Editing a nanobody against a PqqD family protein

The nanobody covered a mostly helical patch on its target, a PqqD family protein from Alphaproteobacteria. Acidic side chains lay toward one end of this surface, and nonpolar ones ran along a helix and into the loop beyond it. All structures and binding effects described here came from computer prediction, and none was measured at the bench.

Target sequence: MIRWRRHPEAQATELDGEAFLVRRDRDAILHLNPTATALWRALDEPTSRDELVDVFALAYPEEPADRLTGDLDRALAALVADGMVTTDDE

Starting nanobody: QVQLQESGGGLVQAGGSLRLSCAASGNVTSDSAMGWYRQAPGKEREFVAGIKHKLTLYADSVKGRFTISRDNAKNTVYLQMNSLKPEDTAVYYCAASPSSGYEFYWGQGTQVTVSS

The predicted pose of the binder on its target:
């Protein structure tokens, strides 16, 4: 089962409800849009895709299931690609 | 069939605290997503907090002040509300989604009133 977690070197500062992420071992700042900020906040603990989908579906009940899951998958992939989130396969 | 029973609402001064409880029965289990919504007079119902296992999610307006938690043995979800403000005044509804299929069940609601 794949679990997403925040990278141990990633730190966040929030301003006006949006997160700014910094890796301590890099010089760059990553600004998260509101959707990515919500996902980052949800990763306070290592979390599976099914857990994310189920809780976000509760939070956004008017979103079609296909759109919600697609948006979550894209946001997770982007955070992994940017080095802010990592995965464990257990 | 699902039953959600909220309790713990009441009148409290600004800056005070309340703890809401929601006991669930029927097809709601420890694997179900559960959460809280609220509806203030003249406003639309809005998401407050959600939980599944250790995953929690909060609305921006309550983050840092409210904490959602769960007692799986009692099949009960809690909302600890601290540093309450008059704008937190609303009917608070327990919500549950027993399956990933977006079937939502609602409790009857409990009134929270925060006086200034």
């Amino acid at each position: 089962m794949i679990r997403w977690r925040r990278h141990p070197e990633a730190q966040a500062t929030e301003l006006d409800g949006e997160a700014f992420l910094v890796r301590r071992d890099r010089d760059a700042i990553l600004h998260l849009n509101p959707t990515a900020t919500a996902l980052w906040r949800a990763l306070d603990e290592p979390t599976s895709r099914d857990e994310l989908v189920d809780v976000f579906a509760l939070a956004y009940p008017e979103e079609p299931a296909d759109r919600l899951t697609g948006d979550l998958d894209r946001a997770l992939a982007a955070l992994v690609a940017d080095g802010m989130v990592t995965t464990d396969d257990e | 069939q699902v039953q959600l029973q909220e309790s713990g609402g009441g009148l409290v001064q600004a800056g005070g605290s309340l703890r809401l409880s929601c006991a669930a029965s029927g097809n709601v289990t420890s694997d179900s997503a559960m959460g809280w919504y609220r509806q203030a007079p003249g406003k639309e119902r809005e998401f407050v907090a959600g939980i599944k296992h250790k995953l929690t999610l909060y609305a921006d307006s309550v983050k840092g002040r409210f904490t959602i938690s769960r007692d799986n043995a009692k099949n009960t979800v809690y909302l600890q509300m601290n540093s309450l403000k008059p704008e937190d005044t609303a009917v608070y509804y327990c919500a549950a989604s027993p399956s990933s299929g977006y079937e939502f069940y609602w409790g009857q609601g409990t009134q929270v009133t925060v006086s200034s």

Residues are numbered sequentially along each chain, with no antibody numbering scheme. In the starting model, the binder's CDR2 loop lay across target residues from A42 to F56, while CDR3 reached A57, L58, P61 and A65. The framework also took part: binder Y37 hydrogen-bonded to the target backbone at L58 and A59, and binder D60 formed a salt bridge with target R41.

Each mutant carried one edit to the binder and was compared with the reference, meaning the best design up to that point. The starting nanobody was the first reference.

1. A33H, in CDR1, sent computed binding sharply down. The binder's alanine had rested against target D54, but with histidine the model could not place the nanobody reliably. A ring probably needed more room than the methyl group had occupied, although no dependable structure was available to show a clash. The edit was dropped.

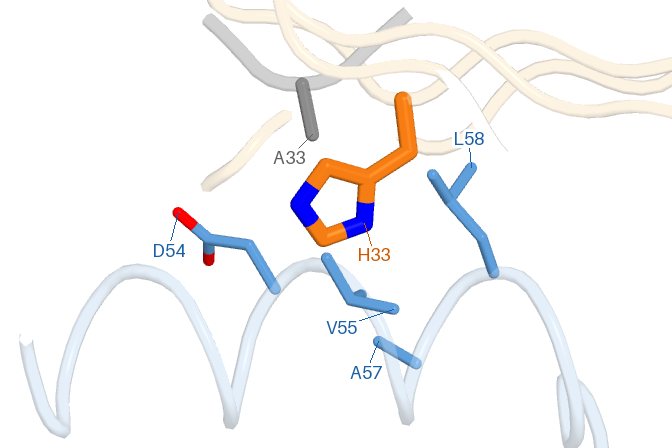
A33H beside target D54, V55, A57 and L58, with the old side chain in gray, the new one in orange and target residues in blue. Dashes in these pictures mark polar contacts in a single prediction; only those that persist from model to model count as bonds in the text.

2. With K52R, in CDR2, computed binding also fell steeply. The lysine had lain against target E51 and D54 and formed a salt bridge with D54. Arginine kept the positive charge, yet the mutant had no trustworthy docked position. Its longer side chain and broad, flat tip may have fitted poorly, so lysine stayed.

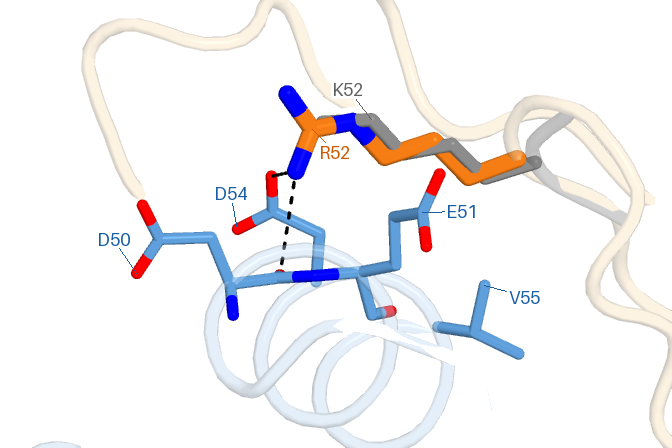
K52R with target D50, E51, D54 and V55.

3. The CDR2 edit L55W caused a large drop in computed binding. The binder's leucine had nestled among target A42, T47, E51, L52 and V55. Tryptophan is also hydrophobic but much larger, and the predicted arrangement became uncertain. The hollow was probably too small for its double ring, and the mutant was set aside.

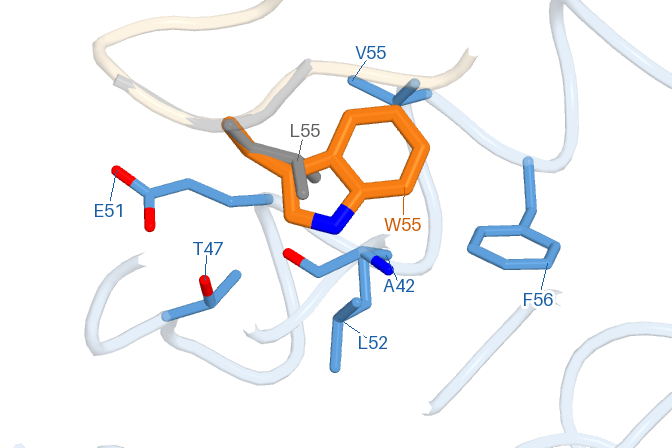
L55W laid onto the earlier design's pose, with target A42, T47, E51, L52, V55 and F56.

4. Computed binding went down with L55I, at the same position. Isoleucine still met target A42, T47 and E51 but lost L52 and V55, and binder Y37 came away from target P61. Isoleucine has the same volume as leucine but branches nearer the backbone, which likely kept it from filling the hollow. Shape seemed to matter here as well as size, and leucine was retained.

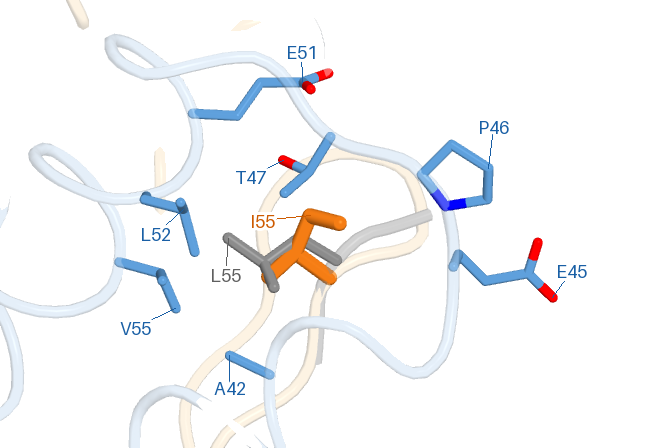
L55I among target A42, E45, P46, T47, E51, L52 and V55.

5. G50Y, in CDR2, drove computed binding far down. The glycine had only grazed target V55 and L58, and the tyrosine mutant could not be docked with confidence. Sparse contact did not necessarily mean ample space, since the gap may have been much narrower than an aromatic ring. The reference stood.

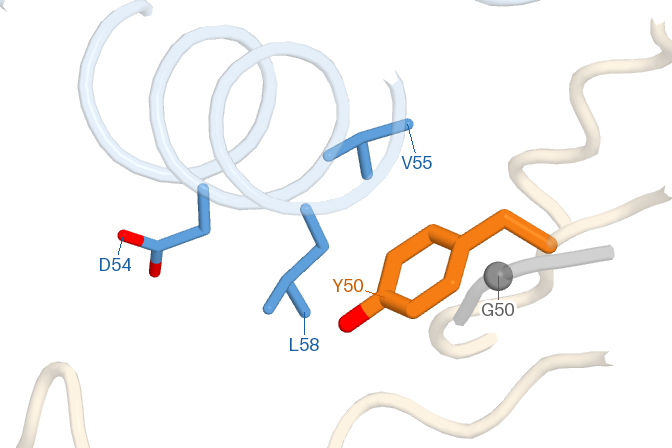
G50Y near target D54, V55 and L58.

6. S97L, in CDR3, raised computed binding. The serine had made no consistent contact with the target, whereas leucine lay against target A57 and L58. Binder Y37 lost its contact with target P61, but covering nonpolar helix surface with a longer, nonpolar side chain apparently outweighed that cost. This mutant became the reference.

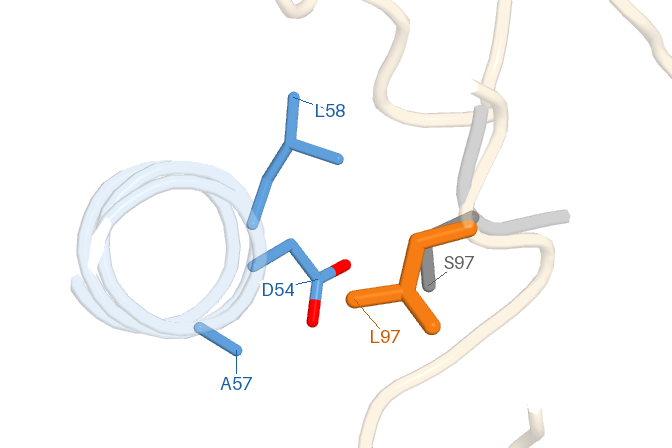
S97L with target D54, A57 and L58.

7. F104G, also in CDR3, lowered computed binding. The phenylalanine ring had covered target L58 and P61, and glycine left no lasting contact there. Losing this hydrophobic cover was the likely cause, perhaps along with a more flexible backbone. Phenylalanine stayed.

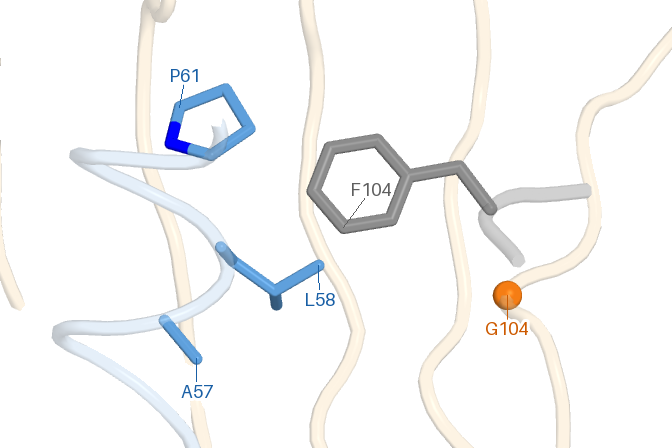
F104G opposite target A57, L58 and P61.

8. For L57V, in CDR2, computed binding went down. Valine touched target V55 and F56 just as leucine had. Elsewhere, binder Y37 regained target P61 while binder L97 lost target A57. These contacts did not clearly explain the decline, though the shorter side chain may have filled the space less well. The edit was not kept.

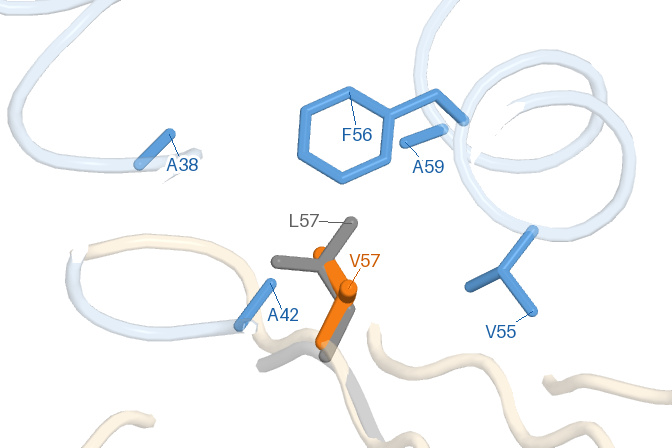
L57V with target A38, A42, V55, F56 and A59.

9. Computed binding plunged with G35R, in CDR1. The glycine had sat just within reach of target L58, and with arginine no convincing complex emerged. A long, charged side chain would probably have been crowded against that leucine and cut off from water. The reference was unchanged.

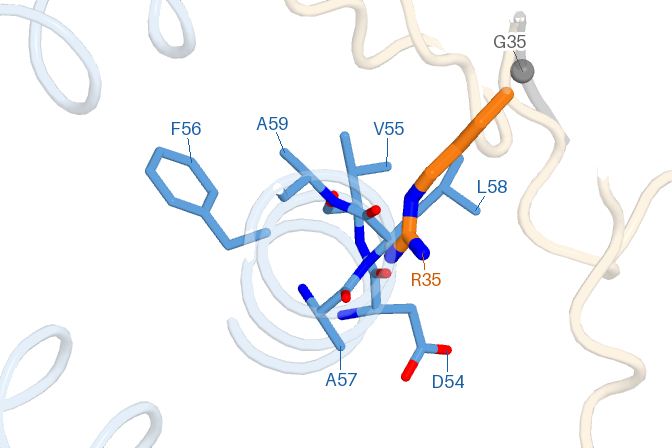
G35R laid onto the earlier design's pose, with target D54, V55, F56, A57, L58 and A59.

10. G35D likewise took computed binding a long way down. Where glycine had brushed target L58, the aspartate left the binder's placement unresolved. A long positive residue and a short negative one had now fared alike, so the sign of the charge was unlikely to be the issue. The position seemed to lack room for either, or to resist burying any charge, and glycine remained.

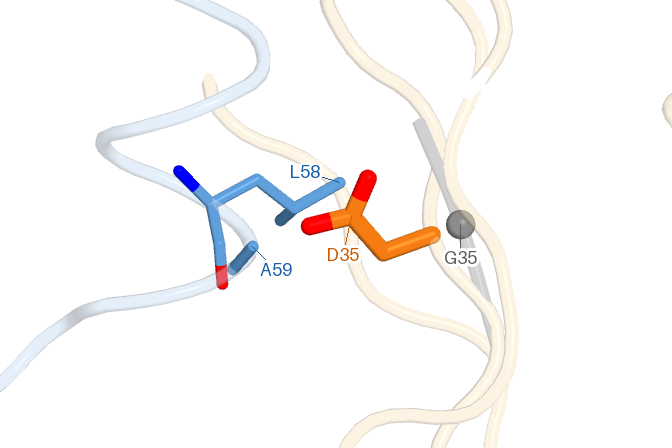
G35D laid onto the earlier design's pose, with target L58 and A59.

11. K52E, in CDR2, left computed binding about level. Glutamate still lay against target E51 and D54, but the salt bridge gave way to neighboring negative charges, while binder A33 gained contact with target L58. The contacts did not readily explain why charge reversal cost so little. Together with the arginine result, it suggested that fit mattered more than charge at this position. With no gain, lysine was kept.

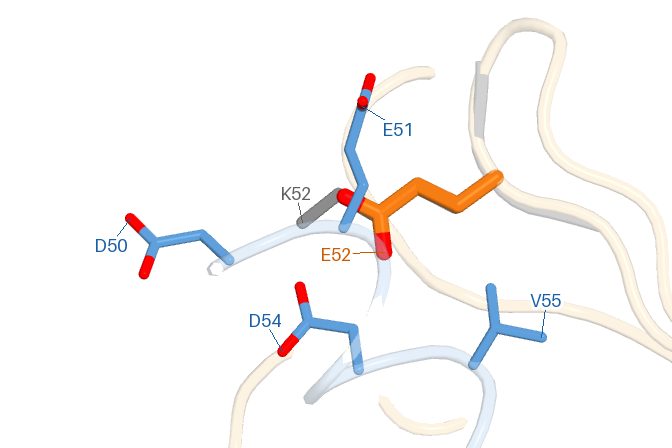
K52E with target D50, E51, D54 and V55.

12. T56M, in CDR2, made no real difference to computed binding. Both threonine and methionine had only glancing contact with target A42. The side chain probably pointed away from the interface, where extra hydrophobic length had little to cover. Threonine stayed in the reference.

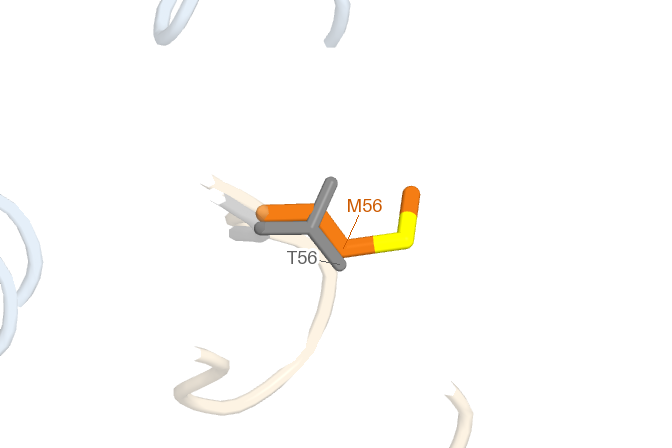
T56M, with no target residue close enough to be drawn.

13. Computed binding held steady with A95N, at the base of CDR3. Asparagine, like alanine, only skimmed target L58, and its amide found no hydrogen-bond partner on the target. Binder F104 picked up target A57 as binder L97 let go of it, an exchange that may have roughly balanced. The edit was not carried forward.

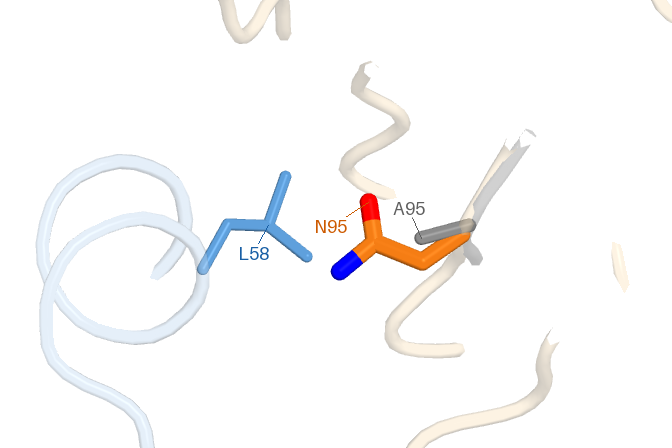
A95N near target L58.

14. L57Y, in CDR2, moved computed binding up. Tyrosine kept the leucine's contacts with target V55 and F56, extended to A38, A42, A59 and Y60, and hydrogen-bonded to target Y60. Binder L97 lost its close contact with target A57. The ring appeared to fill a broad pocket that leucine and valine had only partly occupied, while its hydroxyl offered a polar link. The mutant, carrying S97L and L57Y, became the reference.

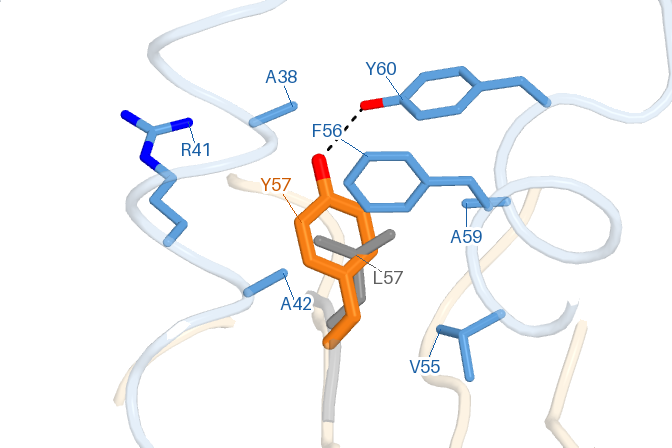
L57Y among target A38, R41, A42, V55, F56, A59 and Y60.

15. After G101R, in CDR3, computed binding was essentially unchanged. The glycine had no regular partner on the target, and arginine made only light contact with target V53, D54, A57 and A65. No salt bridge formed with D54. This spot seemed open enough to accept a long side chain without holding it in place, and the edit was left out.

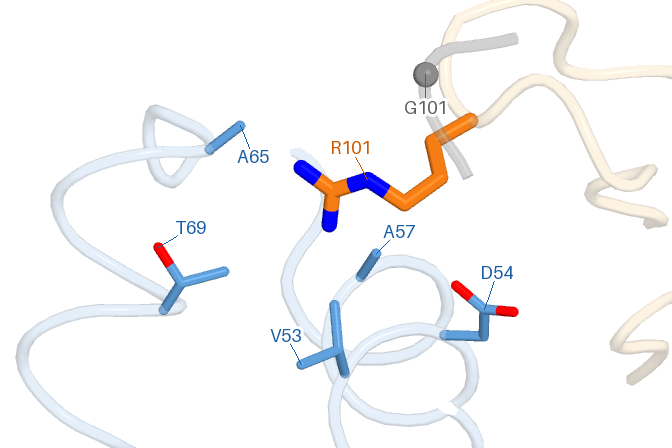
G101R with target V53, D54, A57, A65 and T69.

16. H53K, in CDR2, brought computed binding down heavily. The histidine had both leaned on target E51 and hydrogen-bonded to it. Lysine still touched E51 but lost the hydrogen bond and formed no salt bridge, despite the opposite charges. The compact ring probably held its donor at a distance and angle that the flexible lysine did not reproduce. Histidine was retained.

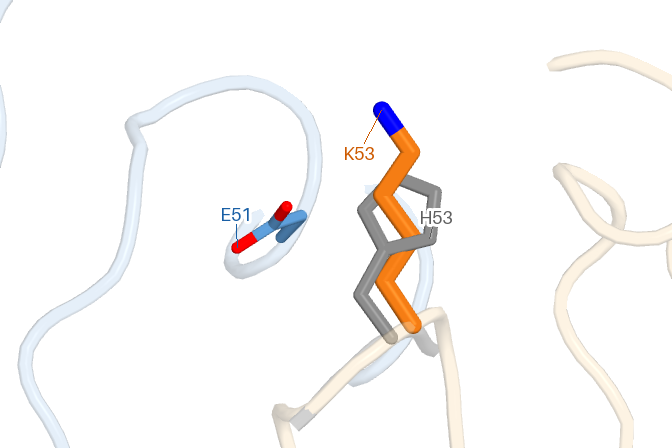
H53K beside target E51.

17. L97G, in CDR3, reduced computed binding. In this reference the leucine only lightly touched target D54, A57 and L58, but glycine gave up even that, and binder K54 lost target E45. As in the earlier comparison with serine, leucine did better than a small residue, perhaps by covering the helix or by steadying CDR3. It stayed in place.

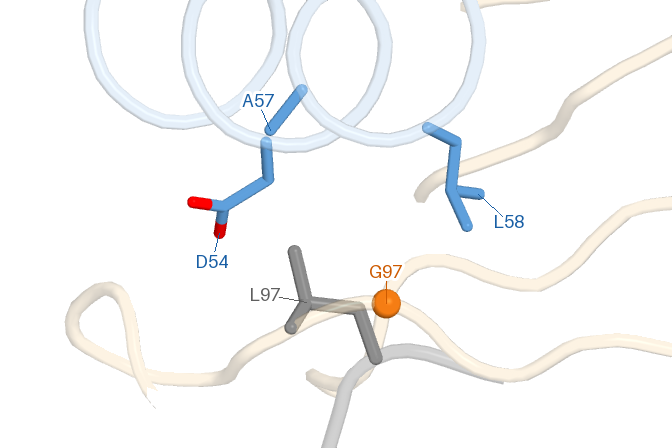
L97G with target D54, A57 and L58.

18. Computed binding declined with H53D, in CDR2. Aspartate stayed against target E51 but replaced the hydrogen bond with a like-charge pairing. Other contacts shifted too: binder K52 traded packing against target D54 for V55, binder L97 gained target A57, binder F47 lost target L58, and binder K54 lost target E45. Both replacements for histidine had lost its hydrogen bond, a plausible shared cause, though the contacts did not explain why lysine fared worse. The reference stood.

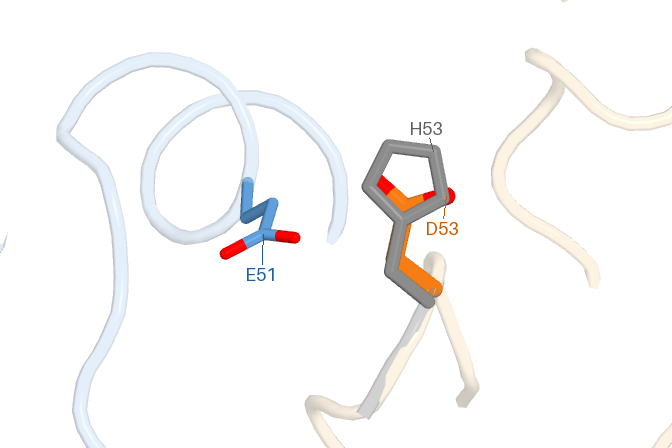
H53D beside target E51.

19. With G50A, in CDR2, computed binding went up. In this reference the glycine had made only faint contact with target V55, whereas alanine's methyl group settled against target L58. Given the earlier result with tyrosine, the gap seemed large enough for a methyl group but too tight for a ring. The edit was kept.

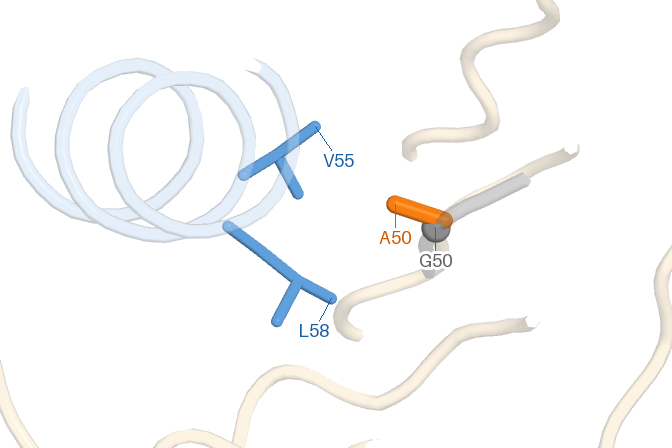
G50A with target V55 and L58.

The best design overall combined S97L, L57Y and G50A. Its computed binding was far above that of the starting nanobody, and its interface was predicted with confidence.

Final nanobody: QVQLQESGGGLVQAGGSLRLSCAASGNVTSDSAMGWYRQAPGKEREFVAAIKHKLTYYADSVKGRFTISRDNAKNTVYLQMNSLKPEDTAVYYCAALPSSGYEFYWGQGTQVTVSS

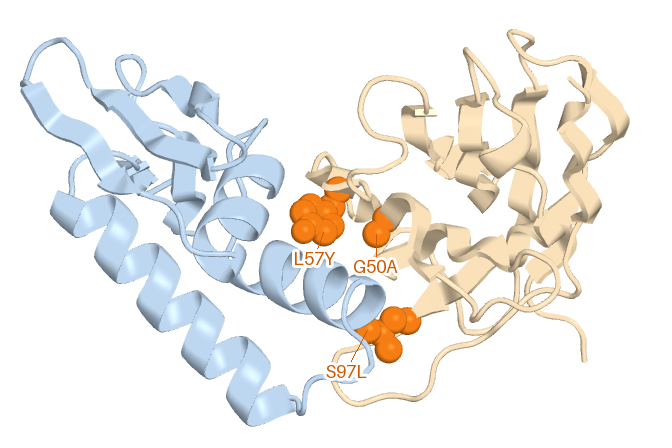
The whole final complex, with the target in pale blue, the binder in pale orange and the side chains that differ from the start as orange spheres.

The predictions favored close-fitting, mostly nonpolar cover over the target's helical face. At binder position 55 they preferred leucine, which reached target L52 and V55, over isoleucine or tryptophan. At binder 57 they preferred tyrosine, which spanned the pocket around target A38, A42, F56 and A59 and hydrogen-bonded to target Y60. Around target A57, L58 and P61, they favored alanine at binder 50, leucine at 97 and phenylalanine at 104.

Among the polar contacts, histidine at binder 53 was preferred as the hydrogen-bond partner of target E51. Charge alone was a poor guide on this acidic edge, since binder 52 accepted lysine or glutamate but not arginine. The hydrogen bond from binder Y37 to the backbone of target L58 and the salt bridge from binder D60 to target R41 were present in the final model, but no edit tested them.

The changes to avoid, according to the predictions, were bulk at binder 33, 50 or 55, a charged side chain in place of glycine 35, either charge at 53, and smaller residues at 57, 97 or 104. The edits tried at the lightly engaged binder positions 56, 95 and 101 offered no advantage. Computed binding rose where a side chain matched an unfilled space on the target, whether that called for a methyl group, a leucine or a tyrosine ring.